Mutating an antibody Fv against a DUF2750 domain-containing protein

The target is a DUF2750 domain-containing protein from Bacteroidota.

Target sequence: MTHKVPFEDRLAHFISEVSQHKEIWLLQADSGMFAMLEDDNDQSYLPVWALESEAGDAISGDWLDYAPEKMDLREFNQWMHELDEDGILIGVSPDENGKVLPFKGEVLRKMLEIAVRNE

Starting Fv, with VH and VL each numbered sequentially: VH: EVQLVESGGGLVQPGKSLKLSCEASGFTLEDYNMHWVRQAPGRGLESVAYIDDDGDTIKYADAVKGRFTVSRDNAKNLLFLQMNILKSEDTAMYYCARSQIMDYYWGQGTMVTVSS VL: DIQMTQSPSSLPASLGDRVTINCQASQDVGYFLNWYQQKPGKAPKLLIYYRAMLADGVPSRFSGSGSGRDSSFTISSLESEDIGSYYCQQIKSSPYTFGPGTKLEIK

Co-folded model of the target and the binder:
């Protein structure tokens, strides 16, 4: 099987799981810092996963001291507002090379709102 | 500002080759899947070729399979369409487009006319 | 590949009318459905993405709806600048295929 999942399938999976369970997974260090990614243009991304196991599978390299951390969707929606103000994008479903599906918090919040409403 | 600028179109005879280019600016090409879409005069839109962000997945319309080759140079922000063995039915406006998730943005197009 | 159909193929309408164009995919596309407007001699312009979200700068008289295989595009009150061709496109699975188009004309 190919090791690369099309981005539309990755996004559909994320939206489906998050809208159903009303929670998002992050990686958090003992210090309380959340894992972050930065691209070659100094753009910062907050990586997020739909499932604990997916977040756990991403633990490697610089993130070896991190653990999966759950955040309910209501709390995450509030945080996305601050992230937008700081110019930090949401990095949905990072792949094995650290490539993400990038969203402004406002856009992702609306997409999740639509999906939750239609459940 | 996001821009996609196609070039390389023109008038060619059947059986000849032509290479189209698409220059991307205002974004990092390697973050996006890329598309060639064509529209024959007075007709609808037709997907011609697809190449994903790292070039691992490539797909073609049946009508061009074996004749056209899509490629990308992410370091130079360039997308290409090599068109071989051109036929009169390949006459169309050719657009490049980028996609990531719901982001689907079009260039202005370059016209290819295949006529004897 | 996912096949797309669109109805009607041609739509004469009067200014101020509510206009609806329908699109059907050969399989469930979820929210991965876009709508475009194309003026003669111009590239298509994105109006609706994610089946229901307005693209930047698009007037609120445009809307999208639907579920599963079925999507609808609505202009709440037709204006003269809305004349052109309209296309749906599924973006669920590559190649991203288009509906055959609807030509919107003033009666």

All structures and binding effects described here are computer predictions, and none has been measured in a lab.

1. VH S99->K + VL Y50->P + VL Y96->G scores far below the starting Fv, our initial reference. In that design, VL Y50 in CDR-L2 rests against target M111, VL Y96 in CDR-L3 lies against target E8 and hydrogen bonds to it, and VH S99 has no lasting contact. The variant cannot be placed reliably on the target. Losing both aromatic rings is a plausible cause, although the lysine could also disturb CDR-H3.

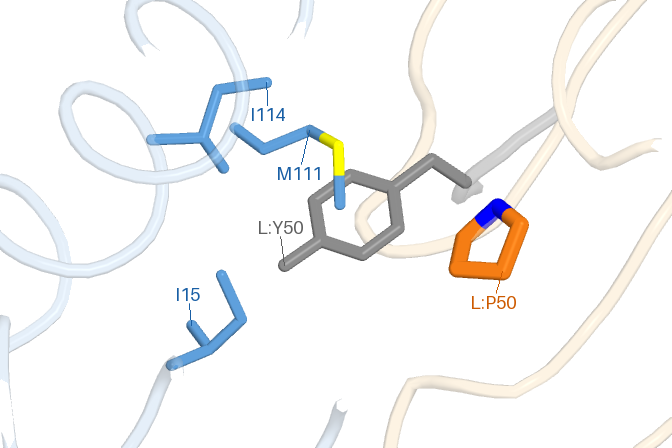
VL Y50->P near target I15, M111 and I114, with the variant overlaid on the earlier pose (old side chain gray, new one orange, target residues blue). Each close-up shows one of several predicted models, with close polar atoms joined by dashes; the discussion ignores those that don't recur across predictions.

2. VH M102->Y + VL Y31->F + VL A52->P is expected to help binding and becomes the reference. In CDR-H3, VH M102 lay against target F103 and M111. The tyrosine keeps F103, reaches V107 and hydrogen bonds to the backbone of K104. In CDR-L1, VL 31 trades contact with target I114 and a hydrogen bond to N118 for a greasy patch of L11, I15 and M111, which suits phenylalanine. VL P52 covers target I114, where alanine had no stable contact.

Nearby, VL Y49 gains target V107, VH I101 swaps L11 for P102, VH Q100 loosens from P102, and VH E30 loses its backbone hydrogen bond to K99. Better coverage of the hydrophobic surface may explain the gain, but no single mutation can take the credit.

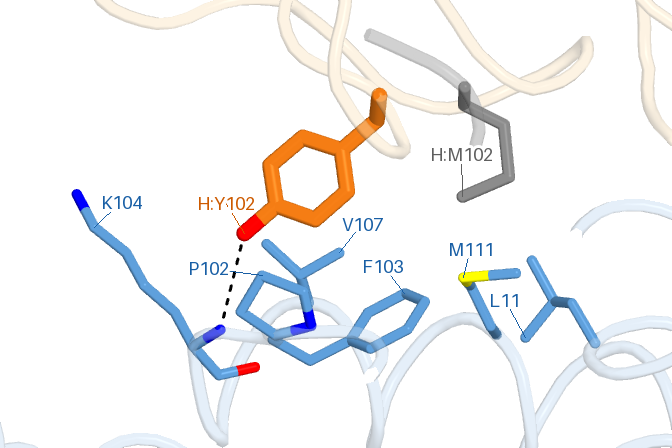
VH M102->Y among target L11, P102, F103, K104, V107 and M111.

3. With VH N33->D, predicted binding is sharply reduced. Both side chains only graze target F7, so this CDR-H1 residue's own contacts don't explain the drop. The changes are further away: VH Y102 loses its hydrogen bond to target K104, and VL F31 slides from target L11 toward I114. The added charge may shift the fit in this particular background.

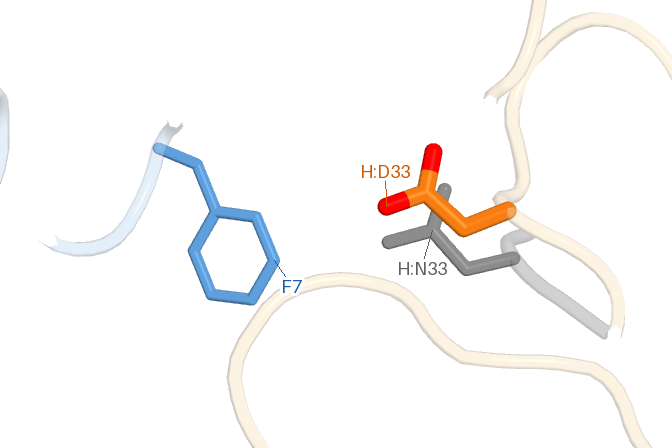
VH N33->D beside target F7.

4. VL M53->N underperforms the reference in silico. The methionine in CDR-L2 lies along V107 and K110 on a target helix, whereas asparagine only brushes those residues and M111. VL F31 again moves from target L11 to I114. A long, nonpolar side chain probably covers the valine and the aliphatic stem of the lysine better than a short amide does.

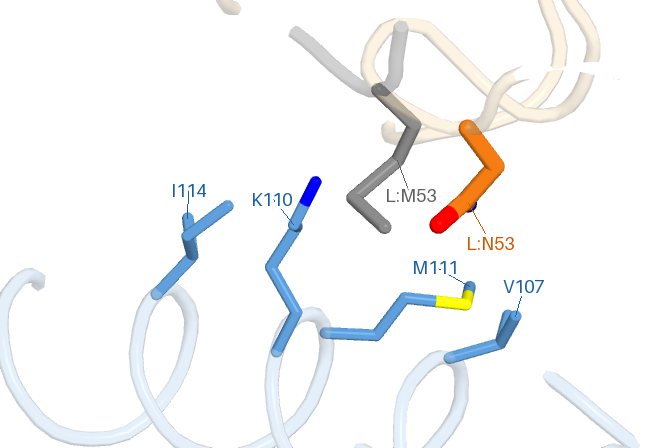
VL M53->N facing target V107, K110, M111 and I114.

5. VL Y49->I is far inferior by the score. Y49 is a framework residue, yet it touches target V107, and without it the model finds no dependable binding arrangement. Isoleucine is hydrophobic too, so the ring's reach and flat shape may be what counts, either against the target or in supporting the neighboring loops.

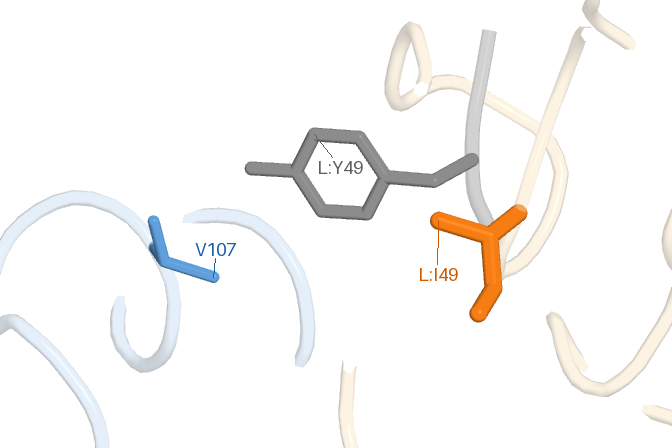
VL Y49->I next to target V107.

6. VH E30->D + VH Q100->Y + VL G30->Q improves predicted binding, and all three mutations carry forward. VH Q100 only skimmed target F7 and P102, while the tyrosine settles against P102 and hydrogen bonds to the backbone of V100. VL Q30 adds a faint contact with target A12 that glycine lacked, and neither acid at VH 30 engages the target consistently. Aromatic rings sit well against proline, making VH Y100 the likeliest contributor, though it is not tested alone.

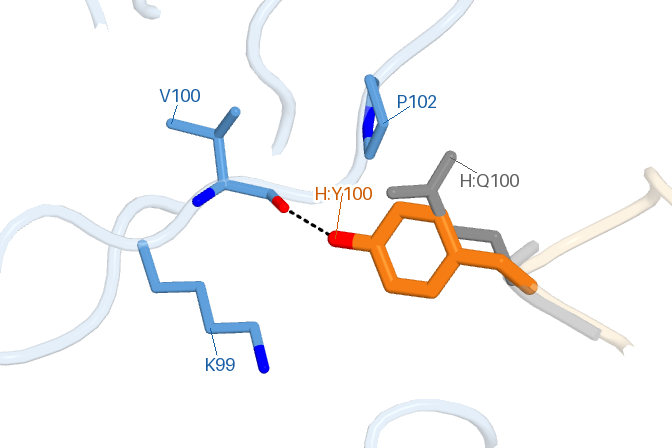
VH Q100->Y with target K99, V100 and P102.

7. VH N33->D + VL M53->N + VL I91->S leaves predicted binding essentially unchanged, so the reference stays. VL N53 again loosens the hold on target V107, K110 and M111. VH 33 still just grazes target F7, and VL 91 stays at the fringe of E8. VH Y102 gains a hydrogen bond to the target P102 backbone, while VH I101 loses F103 and VL K92 loses a salt bridge to D9. The first two mutations each scored lower alone, so either the serine compensates or the updated reference tolerates them better.

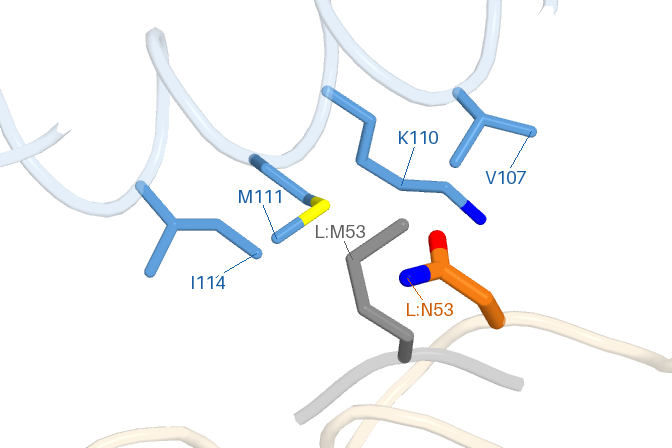
VL M53->N alongside target V107, K110, M111 and I114.

8. VL R51->V scores about level with the reference and is not kept. Neither residue makes a sustained target contact, and the only interface change is VH I101 letting go of target P102. Although it sits in CDR-L2, this position seems to contribute little directly.

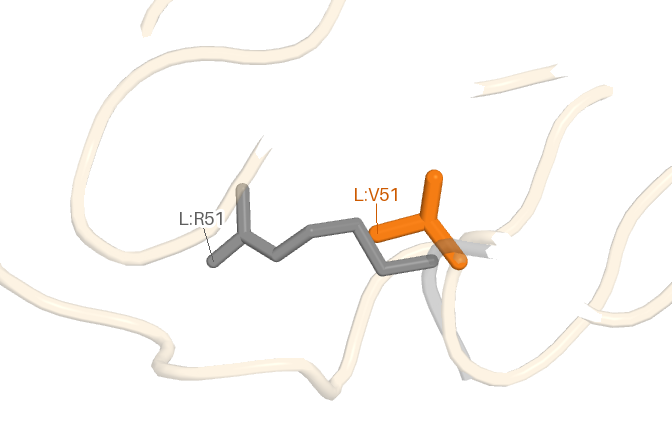
VL R51->V, with no target residue close enough to draw.

9. VL P52->M is expected to hurt binding substantially. Methionine still contacts target I114, as proline did, but the surroundings rearrange. VL F31 leaves target L11 and A12 for I114, VH I101 loses F103, and VH D31 picks up a backbone hydrogen bond to K99. The compact, rigid proline may allow a snug fit that the longer, flexible side chain disrupts.

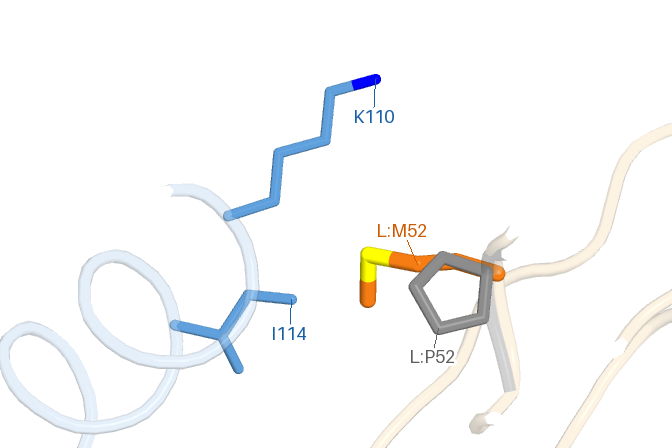
VL P52->M near target K110 and I114, with the old binder overlaid on the new pose.

10. VL Q30->Y scores below the reference. The tyrosine makes fuller contact with target A12 than the glutamine's light touch, and no other contact is lost. The contacts therefore don't account for the result, a reminder that touching more of the target need not improve a design.

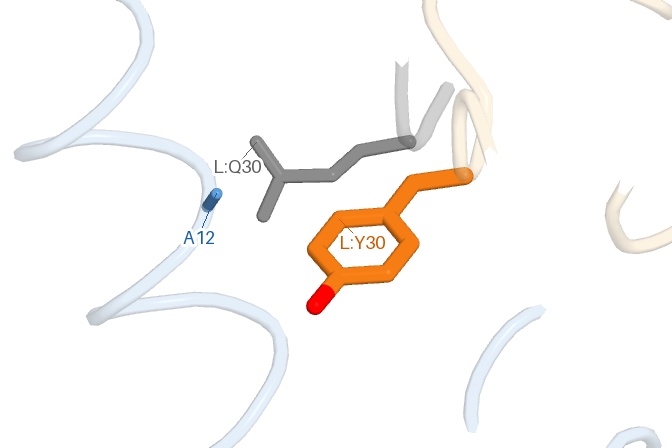
VL Q30->Y beside target A12.

11. VL I91->S outperforms the reference in silico and replaces it. Both residues at this CDR-L3 position make only marginal contact with target E8, so no new interaction explains the gain. A small polar side chain may be more comfortable near the acid, or leave adjacent loops more room. The result also fits the idea that serine offset the other mutations in variant 7.

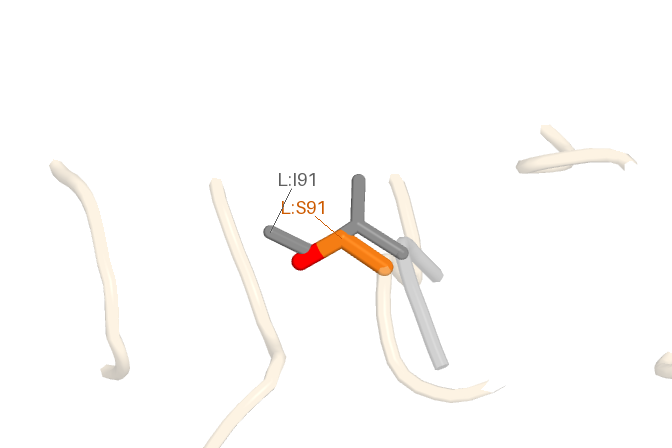
VL I91->S, with no target residue within drawing range.

12. VH D30->S + VH Y100->F + VL S91->T is on a par with the reference by the score and is not adopted. VH 30 remains at the edge of target K99, and VL 91 at the edge of E8. VH F100 keeps target P102 and gains F7, giving up the tyrosine's K99 contact and its hydrogen bond to V100. That suggests the ring matters more than the hydrogen bond, although the accompanying mutations could mask a cost.

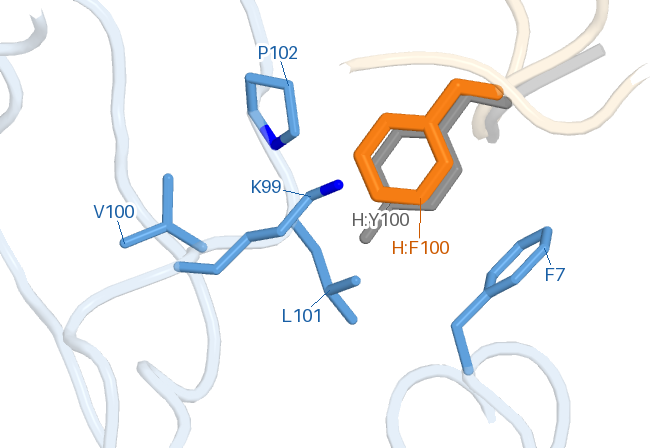
VH Y100->F among target F7, K99, V100, L101 and P102.

13. For VL F32->L, predicted binding is reduced. The phenylalanine in CDR-L1 leans on E8 and A12 of the target's N-terminal helix, while leucine loses A12 and hardly reaches E8. VH D52 and D53 also lose their salt bridges to target K4. The broad ring may help position this end of the target for both chains.

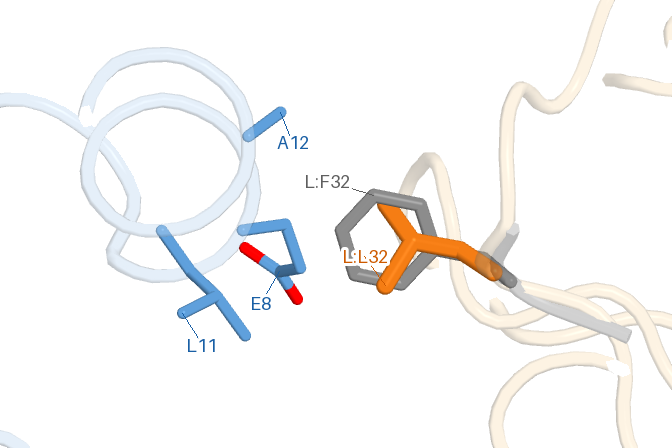
VL F32->L facing target E8, L11 and A12.

14. VH I101->L + VH Y102->H + VL Q30->S is inferior to the reference by the score. VH L101 retains the isoleucine's contacts with target F7, L101 and F103 and adds P102. VH H102 holds F103 but loses V107 and the hydrogen bond to the K104 backbone, and VL S30 drops the slight contact with A12. The smaller, more polar histidine is a reasonable suspect, but its effect is not isolated.

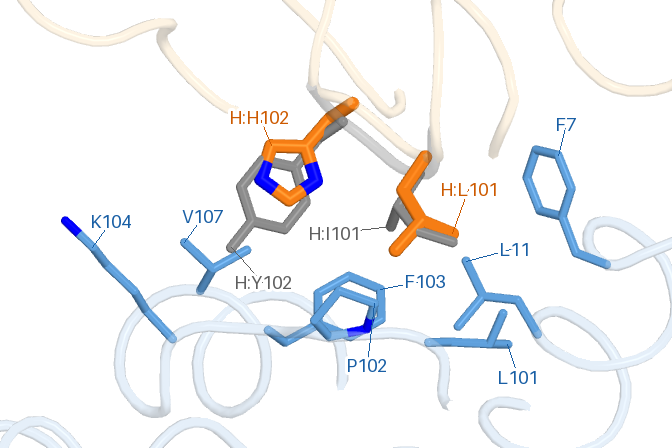
VH I101->L + VH Y102->H near target F7, L101, P102, F103, K104 and V107.

15. VH I101->L + VL M53->T + VL K92->R underperforms in silico. Leucine again adds target P102, and VL R92 forms a salt bridge to D9 where lysine only skirted E8 and D9. However, VL T53 loses the methionine's contacts with target V107, K110 and M111, VH Y100 loses P102, and VH Y102 loses its hydrogen bond to K104. An exposed salt bridge may be poor compensation for that much lost contact. Both variants with VH L101 score lower, so the leucine could share the blame.

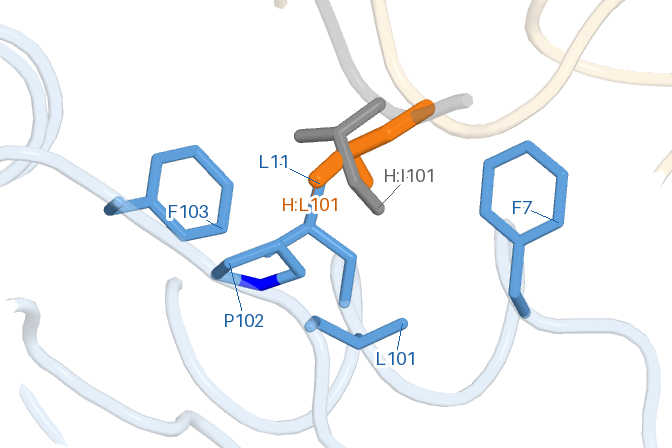
VH I101->L among target F7, L11, L101, P102 and F103.

16. VH D53->R + VH Y100->F + VL Y49->R scores far below the reference, and no trustworthy complex emerges. VH D53 in CDR-H2 paired with target K4 and K99, which an arginine would be expected to repel. VL R49 removes the ring beside target V107, already a sensitive spot in variant 5. VH F100 cannot reproduce the tyrosine's hydrogen bond to target V100, but it is tolerated in variant 12, so the arginines are the likelier cause.

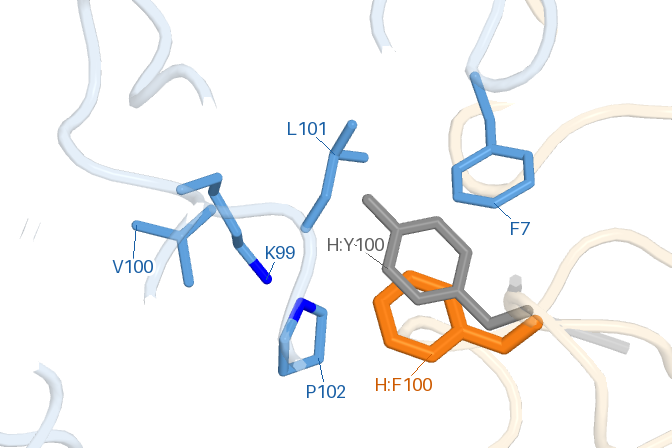
VH Y100->F near target F7, K99, V100, L101 and P102.

The best design overall is variant 11, which scores far above the start and has a confidently predicted interface. It carries VH E30->D + Q100->Y + M102->Y and VL G30->Q + Y31->F + A52->P + I91->S.

Final sequence: VH: EVQLVESGGGLVQPGKSLKLSCEASGFTLDDYNMHWVRQAPGRGLESVAYIDDDGDTIKYADAVKGRFTVSRDNAKNLLFLQMNILKSEDTAMYYCARSYIYDYYWGQGTMVTVSS VL: DIQMTQSPSSLPASLGDRVTINCQASQDVQFFLNWYQQKPGKAPKLLIYYRPMLADGVPSRFSGSGSGRDSSFTISSLESEDIGSYYCQQSKSSPYTFGPGTKLEIK

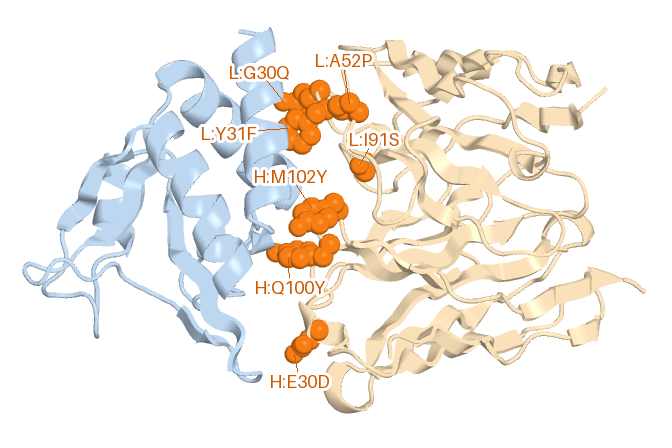
The whole final complex, with the target pale blue, the binder pale orange and side chains that differ from the start as orange spheres.

For this target, the predictions favor a broad hydrophobic contact with charge pairing at its edge. CDR-H3 covers the target's L101–F103 strand with an aromatic at VH 100, isoleucine at VH 101 and tyrosine at VH 102, whose reach extends to V107 and the K104 backbone. VL covers the helices with rings at F31, F32, Y49 and Y50, a compact P52 against target I114, and a long nonpolar M53 along V107, K110 and M111. At the edge, VH D52, D53 and D54 meet target K4, with D53 also reaching K99, and VL Y96 hydrogen bonds to target E8. A small polar residue is preferred at VL 91. Support for VL Y50, VL Y96 and the VH acids rests on modelled contacts and combined mutations only.

The predictions argue against replacing the rings at VL 32 or 49 with aliphatic residues, putting methionine at VL 52 or tyrosine at VL 30, and probably against facing the target's lysines with positive charge. Aspartate at VH 33 and short polar residues at VL 53 are also best avoided, although their predicted cost varies with the accompanying mutations.